Which residue gives this site its character? A glutamate does. It carries a negative charge, and a second glutamate sits directly beside it in the same helix. Close by, another helix offers a greasy strip of valines and a leucine. The target is a DUF488 domain-containing protein from Microbacterium, and the binder is a minibinder of 67 residues. Structures and outcomes alike are computed here: whatever is called binding is a prediction, not a measurement.

The target's sequence: MIGIGYEGLSGDQLVASLKAEGIEVLVDVRLTPLSRKPGLSKRALSAALTAAGIRYVHDRRLGNPKENRSAYADAASEDGVAARARYRELISGGEGADAVRELAALAEEHAVAVLCFEADQTHCHREQVIAAVKEVVTSVLV

The starting binder's sequence: QFPYGSLKGSESITDDVLRRMIRDDRRAGNIKLAAEQQDVLDTTGPDVKAAKKKRLYRILMIIFGDQ

Structure prediction before any mutation:
């Protein structure tokens, strides 16, 4: 399971990257999959991926609230640490935890990529989604 | 509400990671790699075995991969 960000990519470049990685399912973890960049809105992206034989899934339960995003740019700052802690808590229970478990089950059956905006995975909540799935899967070994 | 639709994953997380990689390769005596991981955890046919090996590979990449 890999992460991918569309920052600096066209829709065609994103699809080409996913094909090159052999991805079967793209899971969009943007809270609101809006983009003015052509081909990167939910509807346009879904259509392009379907044409490429890639399933598109939007999972709002894994979204990062808008007010929690800007602090991700500086992971070492107090605000950056706090924002990451808030997101981690958000996906540790309720619908978020359900989404993580469902994503783990999906990644067992398919080659999955997790999508958000930032090219740098350390500046985006998708890194924490990937880590949470790893924790669920690894917990089986205990 | 199932955002994944018909893409639901398996229940087993590859048969509890091939039952803890067959009790840690039979307590590290490895015993022909725990009888080839107990013939890929008691599969019933080459197509079923091939599918389960793919699932196992994906799970192991999640546990031990960096992505």

How does the starting design meet that site? The two glutamates are the target's Glu108 and Glu109. The binder's Arg55, in helix 3, forms a salt bridge with target Glu109, and its neighbor Arg58 hydrogen-bonds to the backbone of both glutamates. Further along the same helix, binder Ile59, Ile62 and Ile63 pack against target Val137. Binder Arg20, in helix 1, reaches the backbone of target Leu141, while the binder's first loop, with Tyr4 and Leu7, touches a separate patch around target Asp59 and Leu106. This is the first working design, and each candidate below changes one residue of whichever working design is current.

How would R58F change the binder's engagement with the target? It is predicted to weaken engagement, so the working design stays as it is. Arg58 hydrogen-bonds to the backbone of target Glu108 and Glu109 and packs against target Glu109 and His110. With phenylalanine there, the model settles on no reliable placement, so no new contacts can be read. A likely reason is that phenylalanine's side chain cannot make those hydrogen bonds.

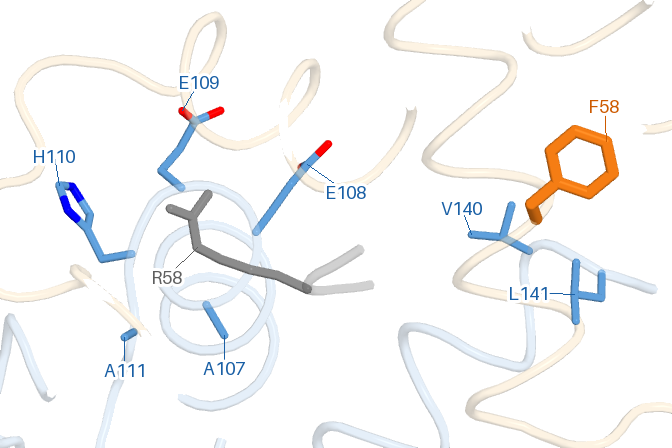
R58F in close-up, with the old side chain in gray, the new one in orange and target residues including Glu108, Glu109 and His110 in blue, the variant laid onto the earlier design's pose. Dashes in these pictures mark polar contacts in a single prediction; the text follows the consensus of the predictions, so the two can differ.

Does the R55A variant weaken or strengthen the association of the binder with the target? It weakens it, according to the prediction, and the change is not kept. Arg55 packs on target Glu108 and Glu109 and forms a salt bridge with Glu109. Alanine is short and uncharged, and the model no longer places the binder with confidence. The loss of a positive charge facing two negative ones probably matters here.

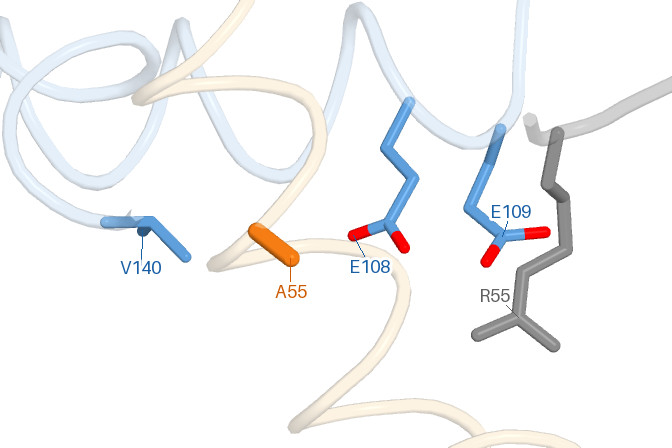
R55A, the variant laid onto the earlier design's pose, with target Glu108, Glu109 and Val140 drawn.

After R55F, how well does this binder bind? Probably less well than before, and the working design again stands. This change at the same position replaces Arg55 with a side chain that is large but uncharged. The salt bridge to target Glu109 has no counterpart, and the predicted pose is again too uncertain to read. Bulk alone does not seem to replace charge beside this acidic pair.

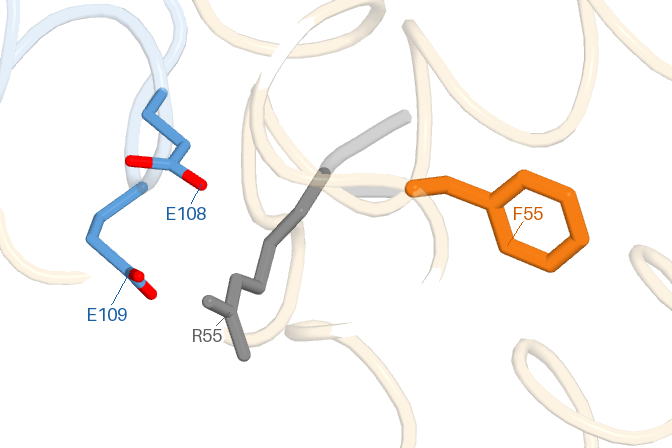
R55F, the variant laid onto the earlier design's pose, with target Glu108 and Glu109 drawn.

How would R20K change the binder's engagement with the target? It is predicted to leave engagement about unchanged, so the change is not carried forward. Arg20, in helix 1, hydrogen-bonds to the backbone of target Leu141. Lysine gives that up for light contact with target Val140, Leu141 and Val142. Elsewhere, the backbone of binder Ile63 gains a hydrogen bond to target Lys134. Perhaps the gain offsets the loss, though the contacts cannot settle it.

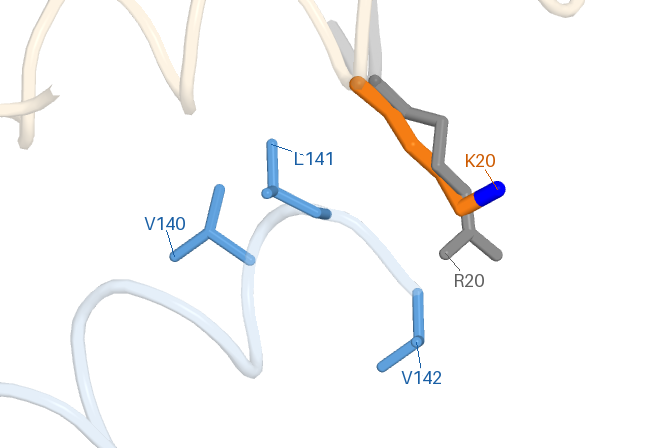
R20K, the old binder laid onto the new pose, with target Val140, Leu141 and Val142 drawn.

Does the R55K variant weaken or strengthen the association of the binder with the target? It does neither, as far as the model can tell, and the working design keeps its arginine. Lysine still packs on target Glu108 and Glu109 and still forms the salt bridge with Glu109. The binder's last residue, Gln67, loses its contact with target Ile2, with no clear cost. Alanine and phenylalanine both fare worse here, so the shared feature of arginine and lysine, a long side chain with a positive charge, is the likely requirement.

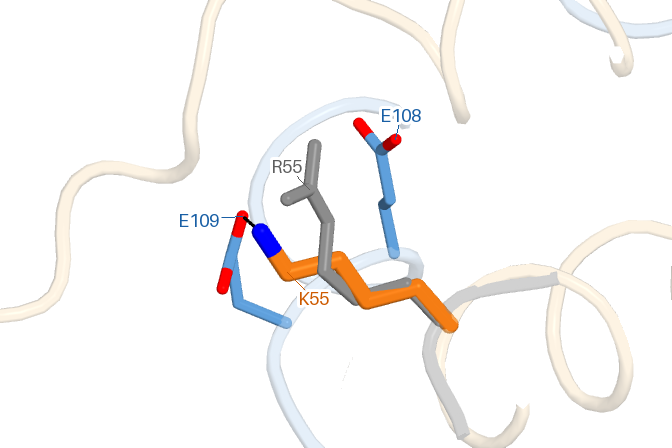
R55K, with target Glu108 and Glu109 drawn.

After R58N, how well does this binder bind? Probably better than before, and this candidate becomes the working design. Arg58 had hydrogen bonds to the backbone of target Glu108 and Glu109. Asn58 keeps only the one to Glu108, and packs on that residue too. Around it, though, binder Lys54 gains a salt bridge with target Glu24 and a hydrogen bond to the backbone of target Glu109, and binder Ile63 adds contact with target Thr138. Gln67 lets go of target Ile2. The smaller side chain may leave room for Lys54 to take part, while still offering polar contact of its own.

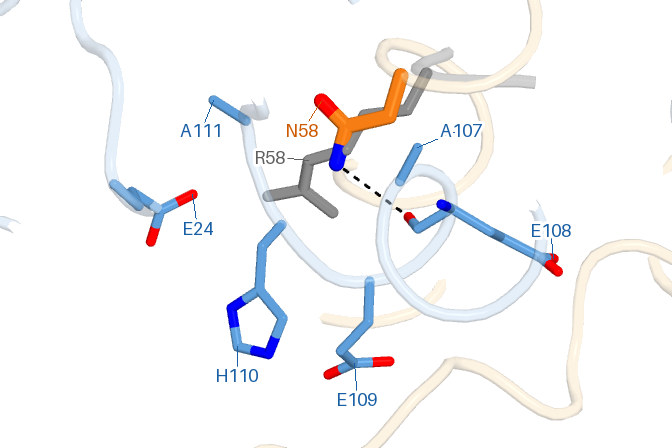
R58N, with target Glu24, Ala107, Glu108, Glu109, His110 and Ala111 drawn.

How would F64Y change the binder's engagement with the target? It is predicted to leave engagement about the same, so the working design keeps phenylalanine. Phe64 lies near the end of helix 3 and has no steady contact with the target. Tyrosine, which adds a hydroxyl group, has none either. The model does bring binder Asp16 near target Glu108, where two negative charges would repel, but the prediction shows no clear penalty.

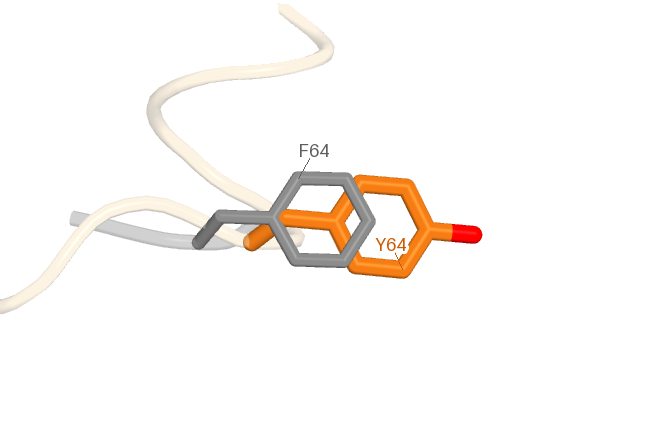
F64Y, with no target residue close enough to be drawn.

Does the Y4D variant weaken or strengthen the association of the binder with the target? It does neither, by prediction, and the change is dropped. That is surprising on contacts alone. Tyr4, in the first loop, packs on a cluster that includes target Val27, Asp59 and Leu106, whereas Asp4 holds nothing steadily. The pose shifts, binder Leu7 loses target Leu106, and binder Asp16 comes near target Glu108. The contacts do not explain why so much loss costs so little; perhaps this loop contributes little to the predicted binding.

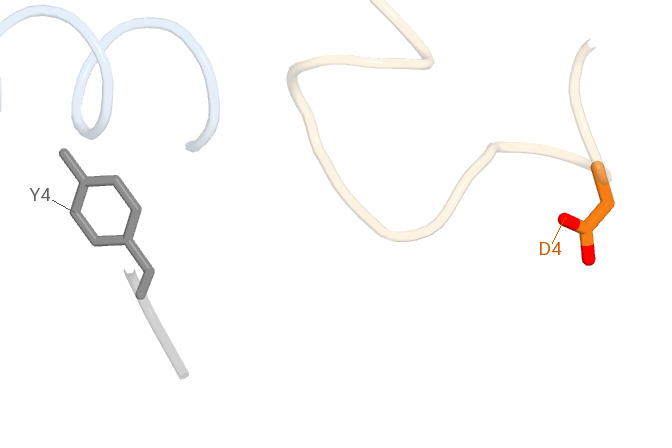
Y4D, the old binder laid onto the new pose, with no target residue close enough to be drawn.

After I63L, how well does this binder bind? Probably about as well as before, and isoleucine stays in the working design. Ile63, in helix 3, packs on target Val137, Thr138 and Leu141, and its backbone hydrogen-bonds to target Lys134. Leu63 keeps every one of these contacts. The two side chains are similar in size and equally greasy, which likely accounts for the even result.

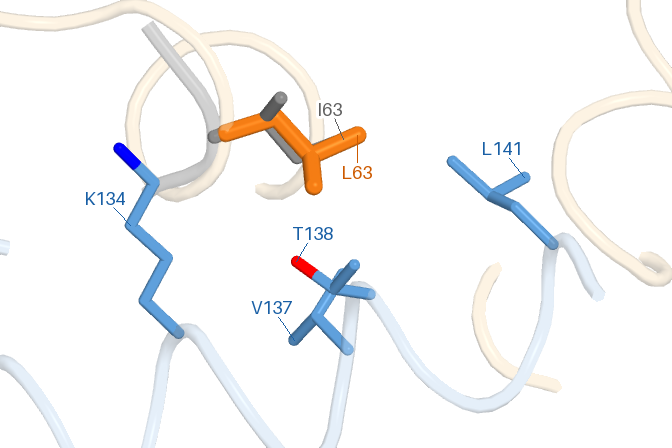
I63L, with target Lys134, Val137, Thr138 and Leu141 drawn.

How would N58Y change the binder's engagement with the target? It is predicted to weaken engagement greatly, so Asn58 remains. In the working design, Asn58 hydrogen-bonds to the backbone of target Glu108 and packs against that residue. With tyrosine, no trustworthy pose emerges. Tyrosine can hydrogen-bond, so lost polarity is not the whole story; its large aromatic ring is a likelier problem, in keeping with the weaker prediction for phenylalanine here.

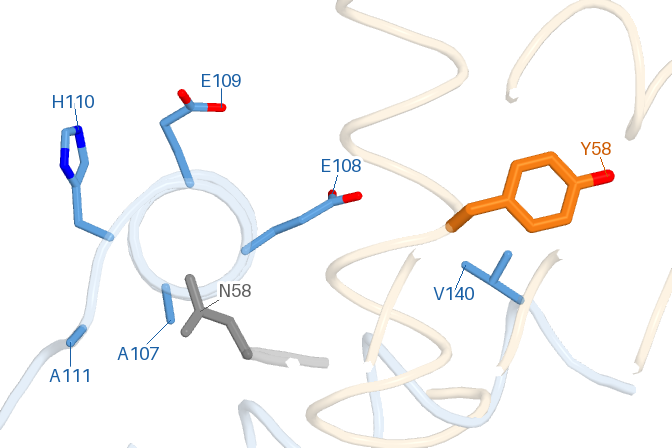
N58Y, the variant laid onto the earlier design's pose, with target Ala107, Glu108, Glu109, His110, Ala111 and Val140 drawn.

Does the R55D variant weaken or strengthen the association of the binder with the target? It weakens it by a large margin in the prediction, and the working design is unchanged. Arg55 forms its salt bridge with target Glu109 and packs on both glutamates. Aspartate reverses the charge, placing a negative group where the target is already negative, and the model finds no dependable placement. Repulsion is the natural inference.

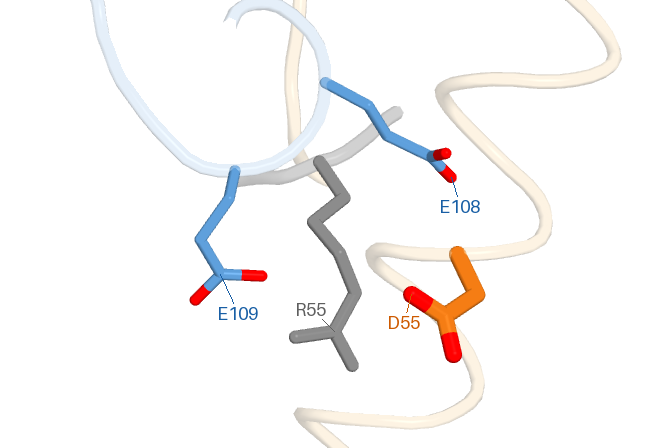
R55D, the variant laid onto the earlier design's pose, with target Glu108 and Glu109 drawn.

After I62S, how well does this binder bind? Probably far less well than before, so isoleucine stays. Ile62, in helix 3, packs on target Ala107, Val133, Lys134 and Val137, a mostly greasy surface. Serine is smaller and polar, and the predicted pose loses its certainty. The likely cost is the greasy packing that serine cannot supply.

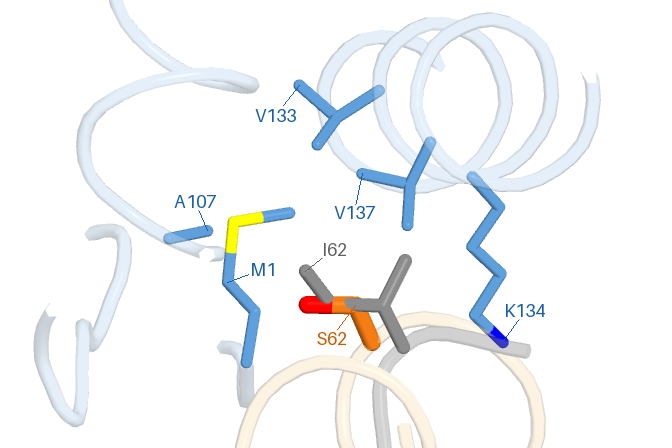
I62S, with target Met1, Ala107, Val133, Lys134 and Val137 drawn.

How would P3V change the binder's engagement with the target? It is predicted to leave engagement much as it was, and the working design keeps proline. Pro3, in the first loop, only grazes target Arg61, and Val3 only grazes target Arg101 instead. The pose shifts, with binder Tyr4 losing target Val57 and binder Leu7 losing target Leu106. As with Y4D, contacts around this loop change without a clear effect on the prediction.

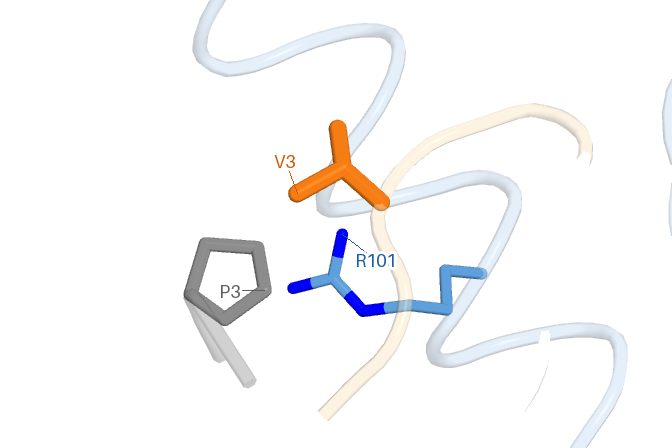
P3V, the old binder laid onto the new pose, with target Arg101 drawn.

Does the I62E variant weaken or strengthen the association of the binder with the target? It weakens it greatly, the model suggests, and the change is not adopted. The isoleucine's packing against target Ala107, Val133, Lys134 and Val137 gives way to a pose too doubtful to interpret. Glutamate is longer than serine but charged, and it fares badly too. The common fault is probably polarity against a greasy surface, even with target Lys134 nearby.

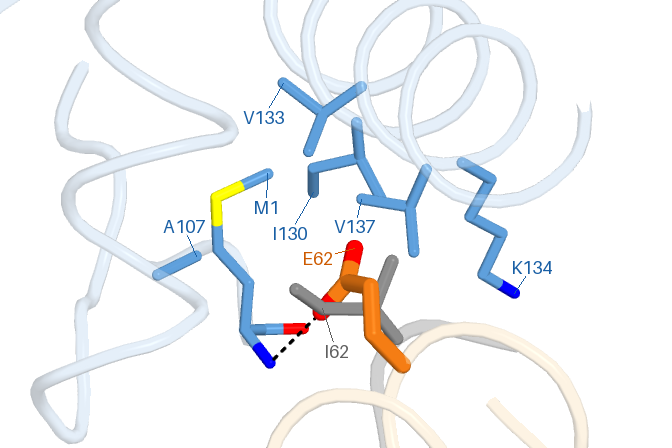
I62E, with target Met1, Ala107, Ile130, Val133, Lys134 and Val137 drawn.

After R55H, how well does this binder bind? Probably much less well than before, and Arg55 is retained. Its salt bridge with target Glu109 and its packing on both glutamates have no readable replacement, since the model is unsure where the binder sits. Histidine is shorter than arginine and mostly uncharged at neutral pH, so it is likely a poor stand-in for a full positive charge.

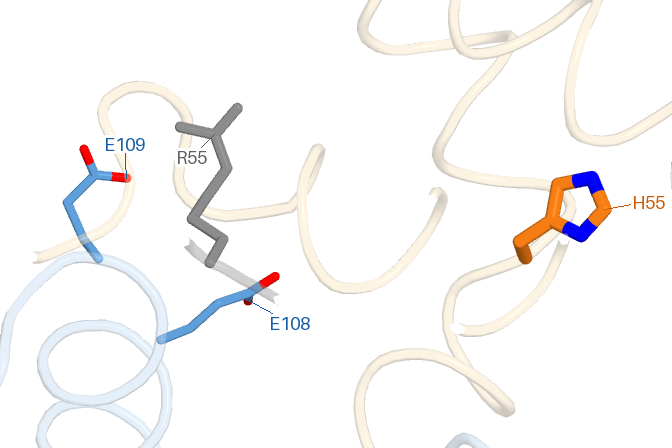
R55H, the variant laid onto the earlier design's pose, with target Glu108 and Glu109 drawn.

How would G45D change the binder's engagement with the target? It is predicted to strengthen engagement greatly, and this candidate becomes the working design, carrying R58N with it. Residue 45 lies in a loop and has no steady contact with the target as either glycine or aspartate. Yet the pose shifts. In helix 2, binder Lys32 now packs on target Leu141 and binder Leu33 pairs with it backbone to backbone, while binder Arg55 adds a salt bridge with target Glu108. In exchange, Tyr4 loses target Val57, Leu7 loses target Leu106, and the backbone of Ile13 loses its hydrogen bond to target Glu108. The effect seems indirect, and the contacts do not show how Asp45 brings it about.

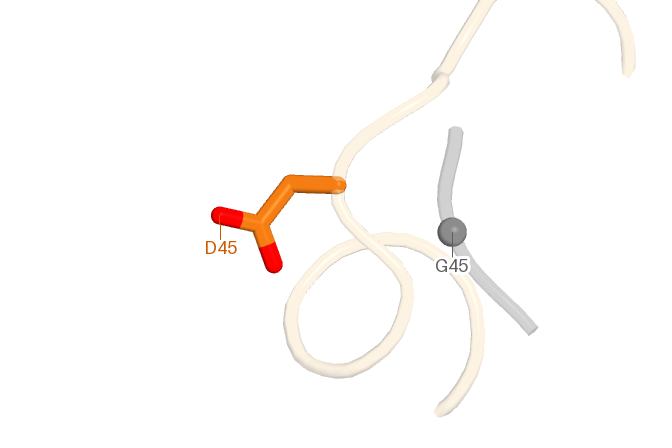
G45D, the old binder laid onto the new pose, with no target residue close enough to be drawn.

Does the K32R variant weaken or strengthen the association of the binder with the target? It does neither, in the model's estimate, and lysine stays. Lys32 packs on target Leu141. Arg32 does the same and adds a hydrogen bond to the backbone of target Val140. That extra bond brings no clear predicted gain, and the contacts do not say why.

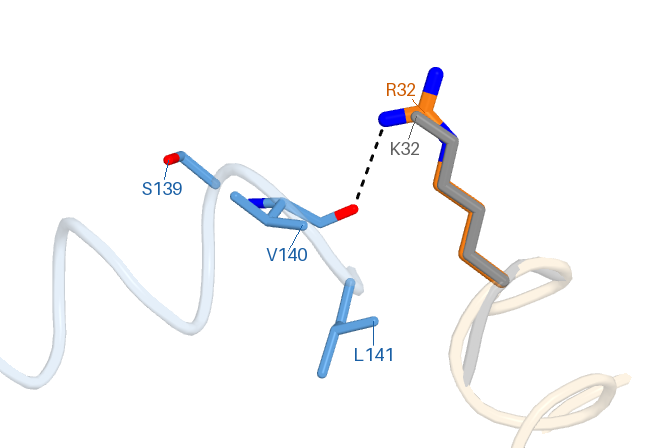
K32R, with target Ser139, Val140 and Leu141 drawn.

After F64Y, now tried on the working design that carries Asp45, how well does this binder bind? Probably about as well as before, so phenylalanine remains. Phe64 still has no steady partner on the target, and Tyr64 manages only a light touch on target Val142. So slight a contact would be expected to matter little.

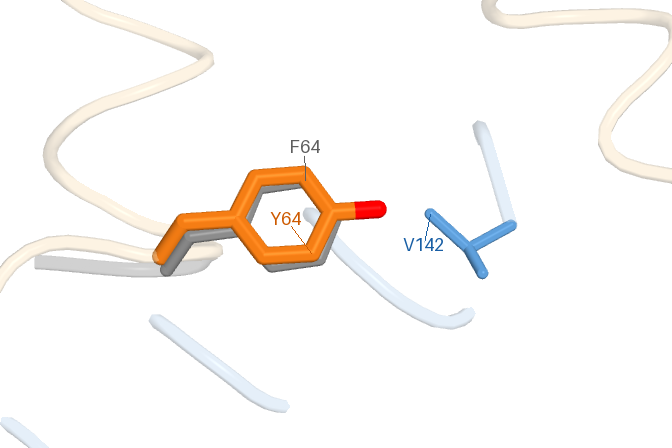
F64Y in the later working design, with target Val142 drawn.

Which design is best overall? It is the one carrying R58N and G45D together, predicted to bind far better than the starting design, with an interface the model places confidently.

The best design's sequence: QFPYGSLKGSESITDDVLRRMIRDDRRAGNIKLAAEQQDVLDTTDPDVKAAKKKRLYNILMIIFGDQ

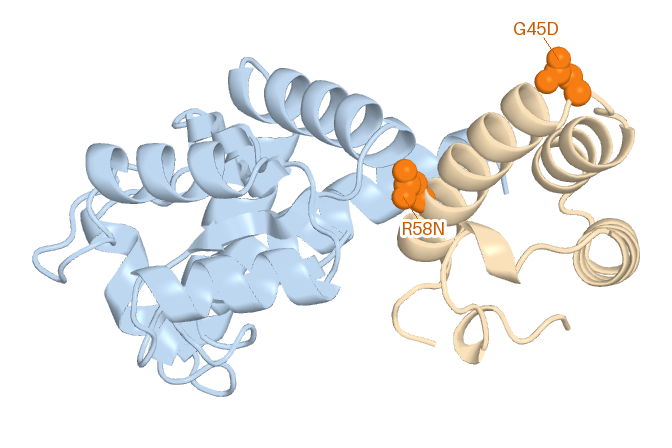
The whole final complex, with the target in pale blue, the binder in pale orange and the side chains that differ from the start shown as orange spheres.

What, then, does this target want from a binder? The predictions favor a helix laid across the acidic pair and the neighboring greasy strip. At binder position 55, they favor a long, positively charged side chain facing target Glu108 and Glu109. Arginine and lysine come out alike, while alanine, phenylalanine, histidine and aspartate all do worse. At position 58, they favor asparagine, compact and able to hydrogen-bond to the backbone of Glu108, over arginine. The aromatic residues tried there, phenylalanine and tyrosine, are best avoided.

Where should the binder be greasy? Position 62 is the clearest case: isoleucine packs along target Ala107, Val133 and Val137, and both serine and glutamate are predicted to be very costly. At position 63, isoleucine and leucine serve equally well against target Val137 and Leu141. Ile59 also packs on target Glu108 and Leu141, but no change tests it. Nor does any change test Lys54, whose salt bridge with target Glu24 appears alongside R58N.

And where is there freedom? Lysine and arginine are predicted to be interchangeable at positions 20 and 32, and phenylalanine and tyrosine at 64. The first loop tolerates the changes tried at Pro3 and Tyr4, so its contacts look like a poor place to seek gains, though both were tested before the G45D shift. Position 45 carries the opposite lesson: a residue that never touches the target can still matter greatly, here by accompanying a new pose that brings helix 2 onto target Leu141. Why aspartate does this remains open, and whether any of these designs binds in reality is unknown.